Nanobody variants against OIG-1

The target was OIG-1, an immunoglobulin domain-containing protein from Caenorhabditis elegans. The binding site lay across a face of beta strands and their adjoining loops.

Target sequence: KSSHIEDLDFTDHTNGSPKISRSSYFKQDFRLGYKLKLFCESSGNPRPQIVWYHRGVEVNPDHNRTIRFSIHGDTVSSHLEVDPTSIGDKGEYECVATNLKGSRVKKFLTDYQY

Starting nanobody: QLQLVESGGGLVQPGGSLRLSCEASGSTFNILGRAWYRQAPGKQRELVAWIGSIGSIYYADSVKGRFTISRDNAKNTVYLQMNSLRPEDTAIYYCAARVYERDSAYDHWGKGTPVTVSS

Predicted complex (target, then binder):
Amino acid sequence: KSSHIEDLDFTDHTNGSPKISRSSYFKQDFRLGYKLKLFCESSGNPRPQIVWYHRGVEVNPDHNRTIRFSIHGDTVSSHLEVDPTSIGDKGEYECVATNLKGSRVKKFLTDYQY
Amino acid sequence: QLQLVESGGGLVQPGGSLRLSCEASGSTFNILGRAWYRQAPGKQRELVAWIGSIGSIYYADSVKGRFTISRDNAKNTVYLQMNSLRPEDTAIYYCAARVYERDSAYDHWGKGTPVTVSS
């Protein structure tokens, strides 16, 4: 059997696939050197994991990036904070909620404001 | 492009053990999770075990306590340790990876490795 890649369909095909229940607004500008905060909450059965991406690269915690999450039943909430911010922190962010039954994506666009 | 290659299948007696490996190569970025499925002749493909990229784990009820999924990120490899094997575990075992790319998530499949449990 050959490998198979299904295109493009994030639709929720089964009971329990991830849903995004709450999130920050799509447009999230920041002032250079100050904080950028993004929030994403997902429910599903089993409870989803949330992974953050910036410009297609997974965001991992480091000296100016923190990811905090909390769990309530079938729901996970995740906060991404970048502090201090720099010019390179602008652009597209995504939270991707995933369990074995599927995945759901919420996107954010950031830029520094003047 | 992502390539998944299973290995470790074979013939084993009931009560025996096997360890399956699934090495990912090529475009291995943005894997959200890895899984093992199996399909016996004339039956539907079924999930056996799932491991998410940040560590969530799920097992099918039929294998809980006997099978263990694990991973070695340095080798881009996921394992399925199968203990206390039974004839009903006979199947072709496939590994899968859910990949996130360009606003979409989709599953990519290996070619499978046969496992036969019989006397």

Every complex described here was modelled, and the binding outcomes were predicted from those models rather than measured. Residues are numbered sequentially along each chain, not by an antibody scheme.

The site included target strand residues Q49, V51, Y53, E94, V96, N99, G102 and S103, with G56 and L100 in loops. At the start, the binder's CDR1 lay against target Y53 and V96, its CDR2 met target Q49 and L100, and its CDR3 reached target N99, G102, E94 and K107. Each candidate was built on the best design so far, called the template, and compared with it.

The CDR3 replacement A105->V was predicted to boost binding. Alanine had rested against target F10, and valine kept that contact while also reaching target S103. Its two extra methyl groups probably filled space at the strand surface that alanine left open. This candidate became the template.

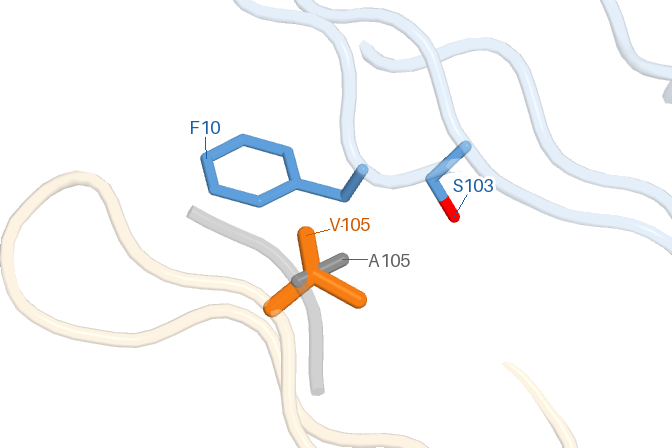
A105->V beside target F10 and S103, with the old side chain in gray, the new one in orange and target residues in blue. Dashes in these pictures mark polar contacts in a single prediction; the discussion ignores those that don't recur across predictions.

R98->Y + S104->F, both in CDR3, scored far below the template. Binder R98 had hydrogen-bonded to the backbone of target N99, while binder S104 only grazed target F10. The candidate could not be placed reliably on the target, so there were no new contacts to interpret. Arginine is well suited to donating hydrogen bonds to backbone carbonyls, and its removal was a plausible cause, although the bulky phenylalanine may also have contributed. Neither replacement was kept.

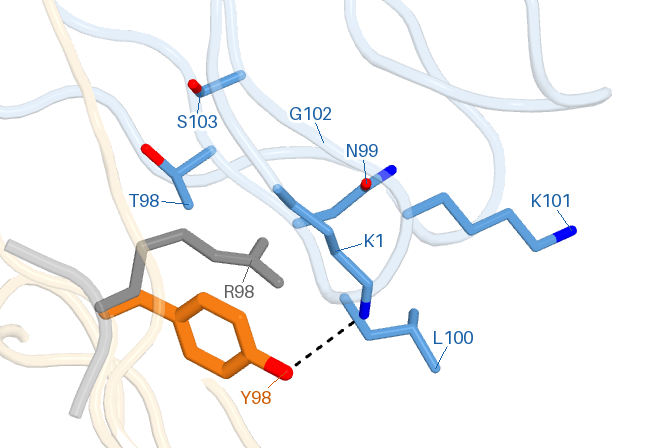
R98->Y with the target stretch from T98 to S103.

With D103->L in CDR3, predicted binding stayed about level. Aspartate had formed a salt bridge with target K107 while sitting close to the like charges of target E92 and E94. Leucine lay against target E94 and K107, and the binder shifted, its R102 pairing with target E92 and its V105 trading target F10 for a backbone hydrogen bond to target D7. Removing an attraction and a repulsion together may have roughly balanced out. The template was unchanged.

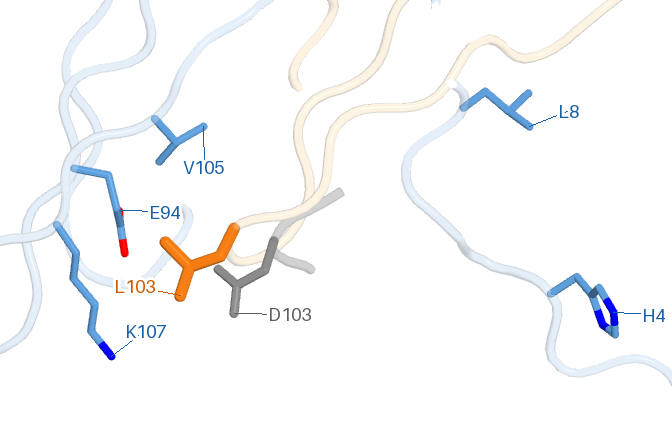
D103->L near target L8, E94 and K107.

E101->R + R102->P, in the middle of CDR3, gave a predicted gain. Neither original residue had held a steady contact with the target. The new R101 only brushed target E94, and P102 lightly touched target G56 and E94, so the contacts explained little. Proline may have stiffened the loop, and a positive charge may have suited the acidic surroundings better than glutamate, but the two effects could not be separated. Both replacements were carried forward.

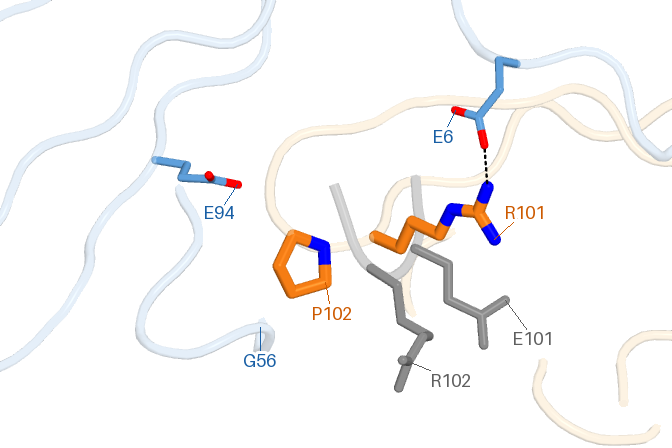
E101->R + R102->P with target E6, G56 and E94.

When I54->N + R98->H changed CDR2 and CDR3 together, the modelled interaction got weaker. Asparagine kept isoleucine's contact with target Q49 and added a backbone hydrogen bond to it. Histidine bonded to target S103 in place of arginine's bonds to the backbone of target N99 and G102. The binder also moved: its framework met target F10, while CDR1 lost its contacts with target Y53 and G56. The shorter histidine probably could not reach arginine's partners. The pair was dropped.

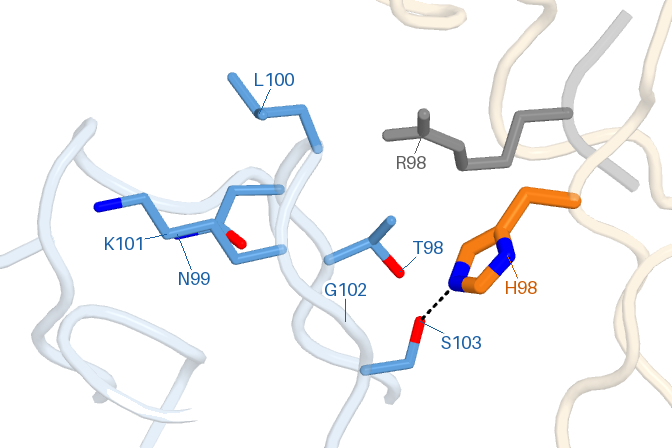
R98->H beside target N99, G102 and S103.

D103->G left the prediction essentially unchanged. In this template, the backbone of binder residue 103 hydrogen-bonded to target E94, and glycine preserved that bond. The salt bridge to target K107 and the repulsion from target E94 both disappeared with the side chain, perhaps offsetting each other, and binder N30 lost its bond to target G56. Aspartate stayed in the template.

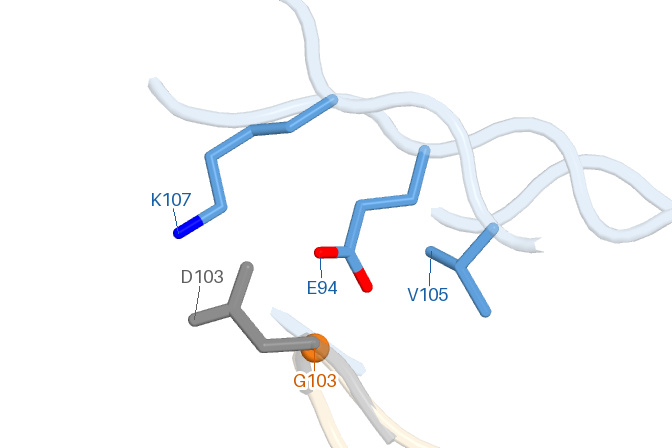
D103->G with target E94, V105 and K107.

A large predicted loss followed W50->P + I54->S in CDR2. Tryptophan had spread across target T98, N99 and L100, and isoleucine had touched target Q49. No dependable binding arrangement emerged for the candidate. Proline offers far less surface than tryptophan and, lacking a backbone NH, often disrupts a strand. That made it the likelier cause, though serine was never tested separately. Both were discarded.

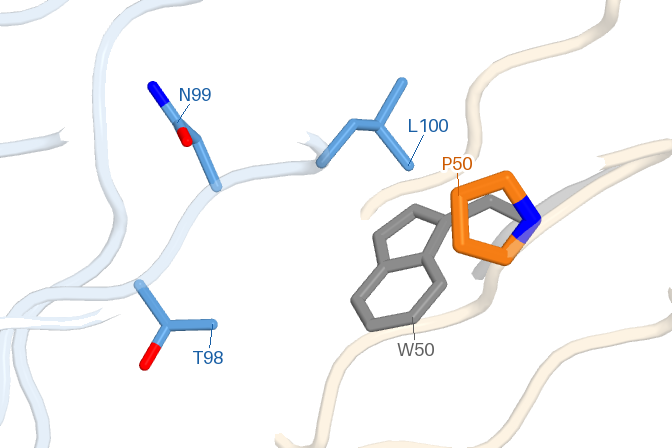
W50->P beside target T98, N99 and L100.

On its own, I54->N scored above the template. Isoleucine had only leaned on target Q49 in this template, whereas asparagine also made a backbone hydrogen bond to it. A polar residue that readily adopts turn conformations may have presented CDR2 better to the glutamine. The result also pointed to histidine as the likely liability in I54->N + R98->H. N54 joined the template.

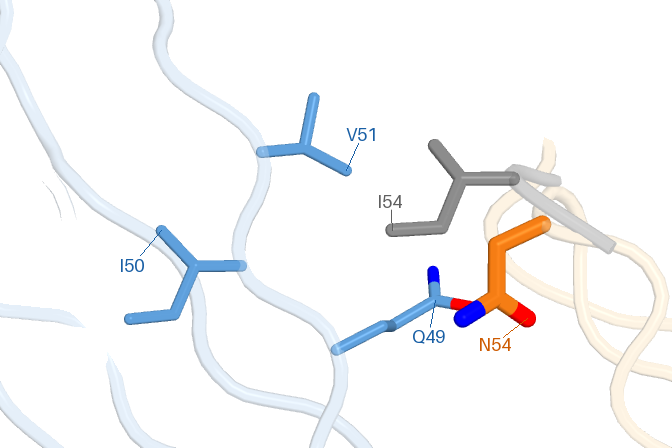
I54->N with target Q49, I50 and V51.

D103->T was predicted to diminish binding. Threonine touched target L8, E94 and K107 and hydrogen-bonded to target K1, but it gave up both the salt bridge to K107 and the backbone bond to E94. Elsewhere, binder L32 exchanged target V51 for T98, and binder L47 and Y100 lost contact with target L100 and G56, respectively. A side chain branched so near the backbone may have distorted the loop enough to outweigh any relief from charge repulsion. It was not retained.

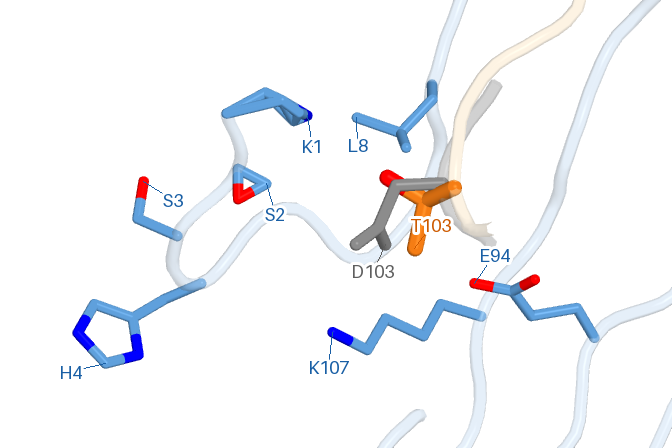
D103->T among target K1, L8, E94 and K107.

The CDR2 candidate Y58->W scored on a par with the template. Either aromatic ring rested on target L100, suggesting that tyrosine already covered the leucine adequately. Binder A35 and Y37 gained contacts around target D9 and F10, while binder L32 lost target V96, with no net benefit. Tyrosine remained.

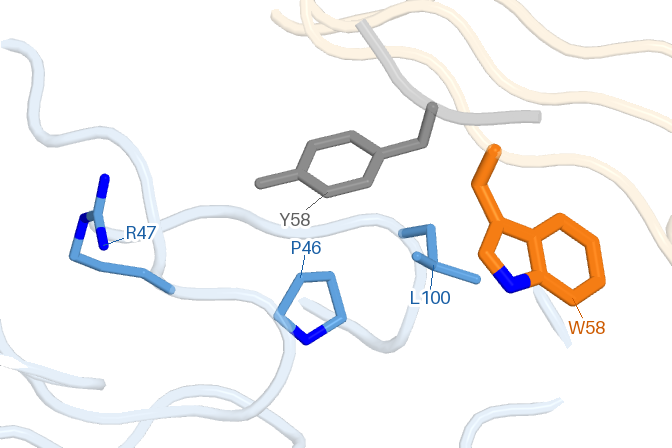
Y58->W near target P46, R47 and L100.

With G33->A + R34->T in CDR1, the modelled interaction got stronger. Neither position touched the target steadily before or after, and binder R98 actually lost its bond to the backbone of target N99, so the contacts did not account for the gain. An indirect effect was possible, since alanine restricts the backbone more than glycine and threonine favors strands, and either could have steadied the neighboring binder L32. The pair entered the template.

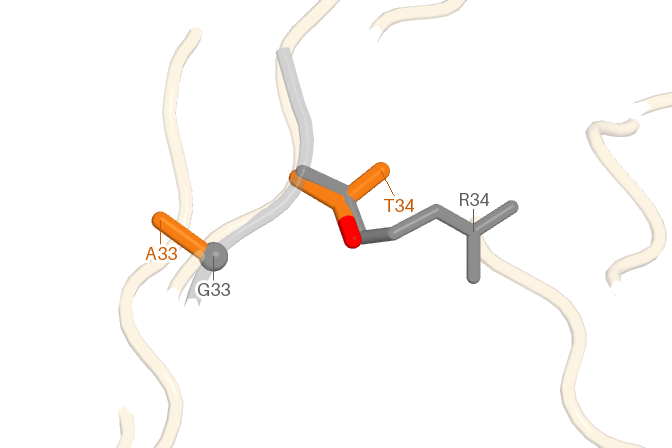
G33->A + R34->T, with no target residue near enough to draw.

Y100->W + D103->F in CDR3 was predicted to diminish binding sharply. Tryptophan covered the same target residues as tyrosine, namely Y53, G56, E94 and V96, but lacked its hydrogen bond to E94. Phenylalanine lay against target E92 and K107 without aspartate's salt bridge or backbone bond to E94. Crowding a charged patch with large rings while removing its polar partners was probably costly, and a few new contacts elsewhere did not compensate. The loss could not be assigned to either replacement alone, and neither was kept.

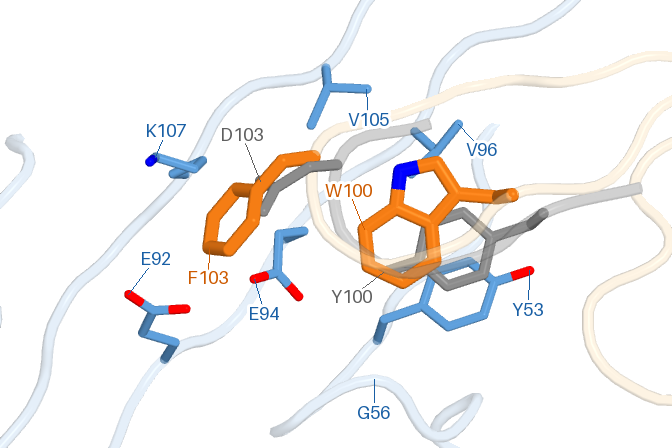
Y100->W + D103->F with target Y53, G56, E92, E94, V96 and K107.

P102->S + D103->R scored below the template. Serine lost proline's contact with target G56. Arginine reversed the charge at binder position 103, gaining a salt bridge to target E92 but facing a like charge at target K107, and the backbone bond to target E94 disappeared. Because this patch carries both signs, either charge meets some repulsion, and removing proline may also have loosened the loop. The template stood.

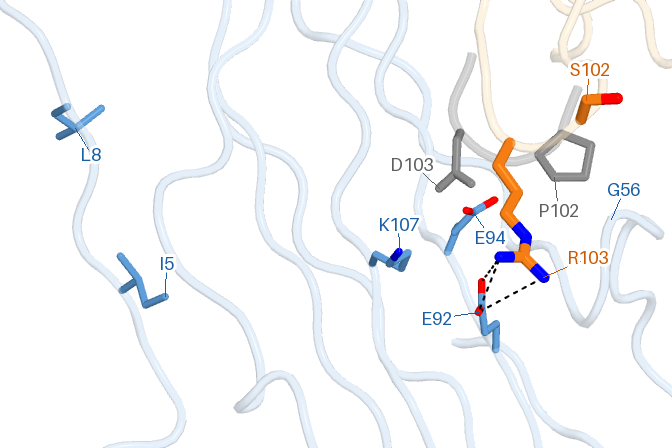
P102->S + D103->R near target G56, E92, E94 and K107.

S104->W in CDR3 produced a predicted loss, though with some doubt. Serine had touched target F10, but tryptophan found no steady partner, so its larger surface apparently went unused. Binder N30 and R98 regained bonds to the target backbone, while binder N54 lost its backbone bond to target Q49. Serine was retained.

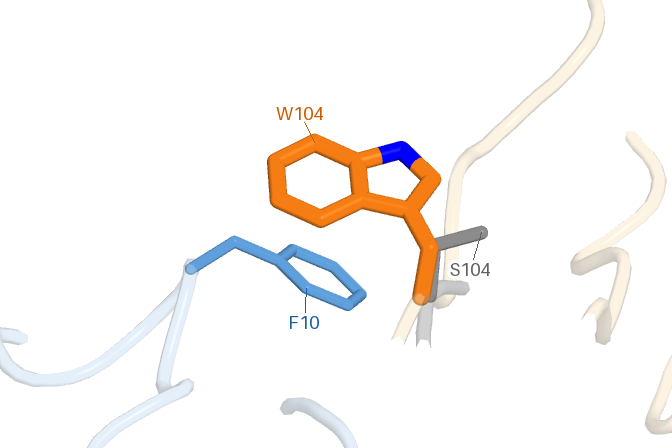
S104->W with target F10.

D103->G, applied to the template that now carried A33, T34 and N54, gave a slight predicted gain. Glycine again kept the backbone bond to target E94 while shedding the salt bridge to target K107 and the repulsion from target E92 and E94. This time binder N30 and R98 recovered bonds to the backbone of target G56 and N99, respectively. The earlier neutral result suggested that this small benefit depended on the surrounding sequence. G103 was carried forward.

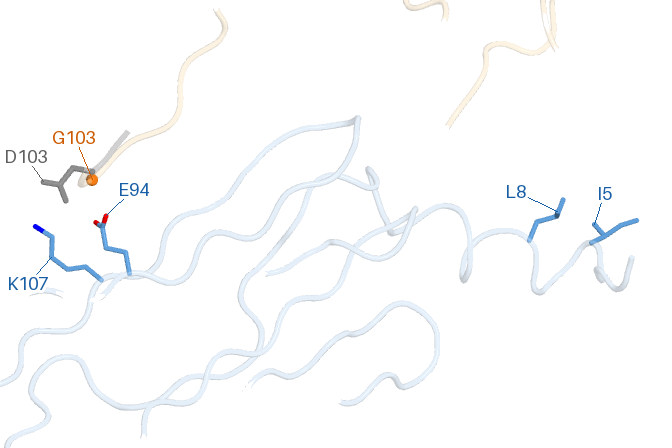
D103->G beside target I5, L8, E94 and K107.

S53->N in CDR2 made no appreciable difference to predicted binding. Serine had bonded to target Q49 through both a backbone and a side-chain hydrogen bond. Asparagine kept the first and exchanged the second for contact with target V51. CDR3 gained contacts with target F10 and T11 as binder R98 lost its bond to target N99, in what seemed an even trade. The replacement was not adopted.

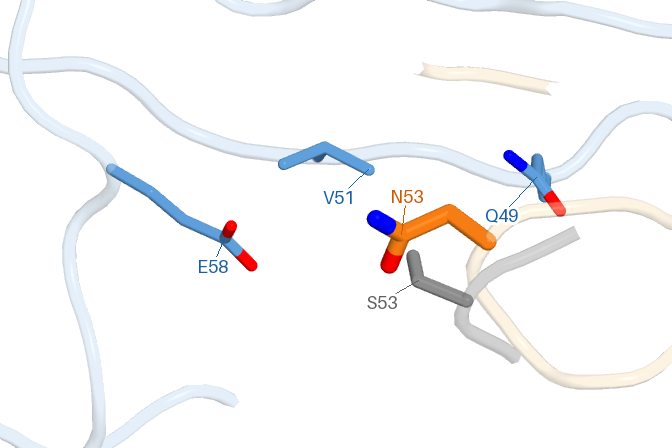
S53->N with target Q49, V51 and E58.

The best design overall carried G33->A + R34->T + I54->N + E101->R + R102->P + D103->G + A105->V. It scored far above the starting nanobody in predicted binding, and its interface was modelled with confidence.

Final sequence: QLQLVESGGGLVQPGGSLRLSCEASGSTFNILATAWYRQAPGKQRELVAWIGSNGSIYYADSVKGRFTISRDNAKNTVYLQMNSLRPEDTAIYYCAARVYRPGSVYDHWGKGTPVTVSS

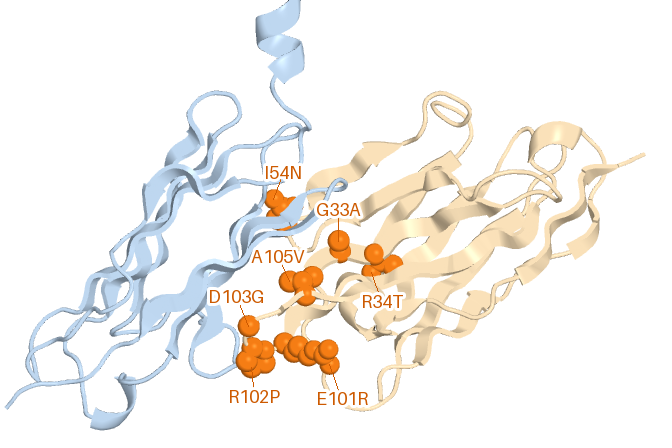
The whole final complex, with the target in pale blue, the binder in pale orange and side chains that differ from the start as orange spheres.

Taken together, the predictions favored a binder that combined aromatic packing with well-placed hydrogen bonds. At binder position 98 they favored arginine, reaching the backbone of target N99 and G102. At 100 they favored tyrosine, covering target Y53 and V96 while bonding to E94, and at 50 a broad tryptophan over target N99 and L100. Candidates that replaced any of these three scored lower, although each carried a second replacement. Binder N30 and L32 completed the contact around target Y53, either tyrosine or tryptophan served at binder 58, and small polar residues at binder 53 and 54 suited target Q49.

Elsewhere in the binder, the predictions favored valine at 105, the R101 and P102 pair, and the A33 and T34 pair just outside the interface. At binder 103, preserving the backbone bond to target E94 once it had formed appeared to matter more than adding side-chain contacts, with glycine slightly ahead of aspartate. The changes to avoid were threonine at 103, probably tryptophan at 104 and, on the evidence of paired replacements, proline at 50 or bulky and positive side chains at 103, where they faced the mixed charges of target E92, E94 and K107.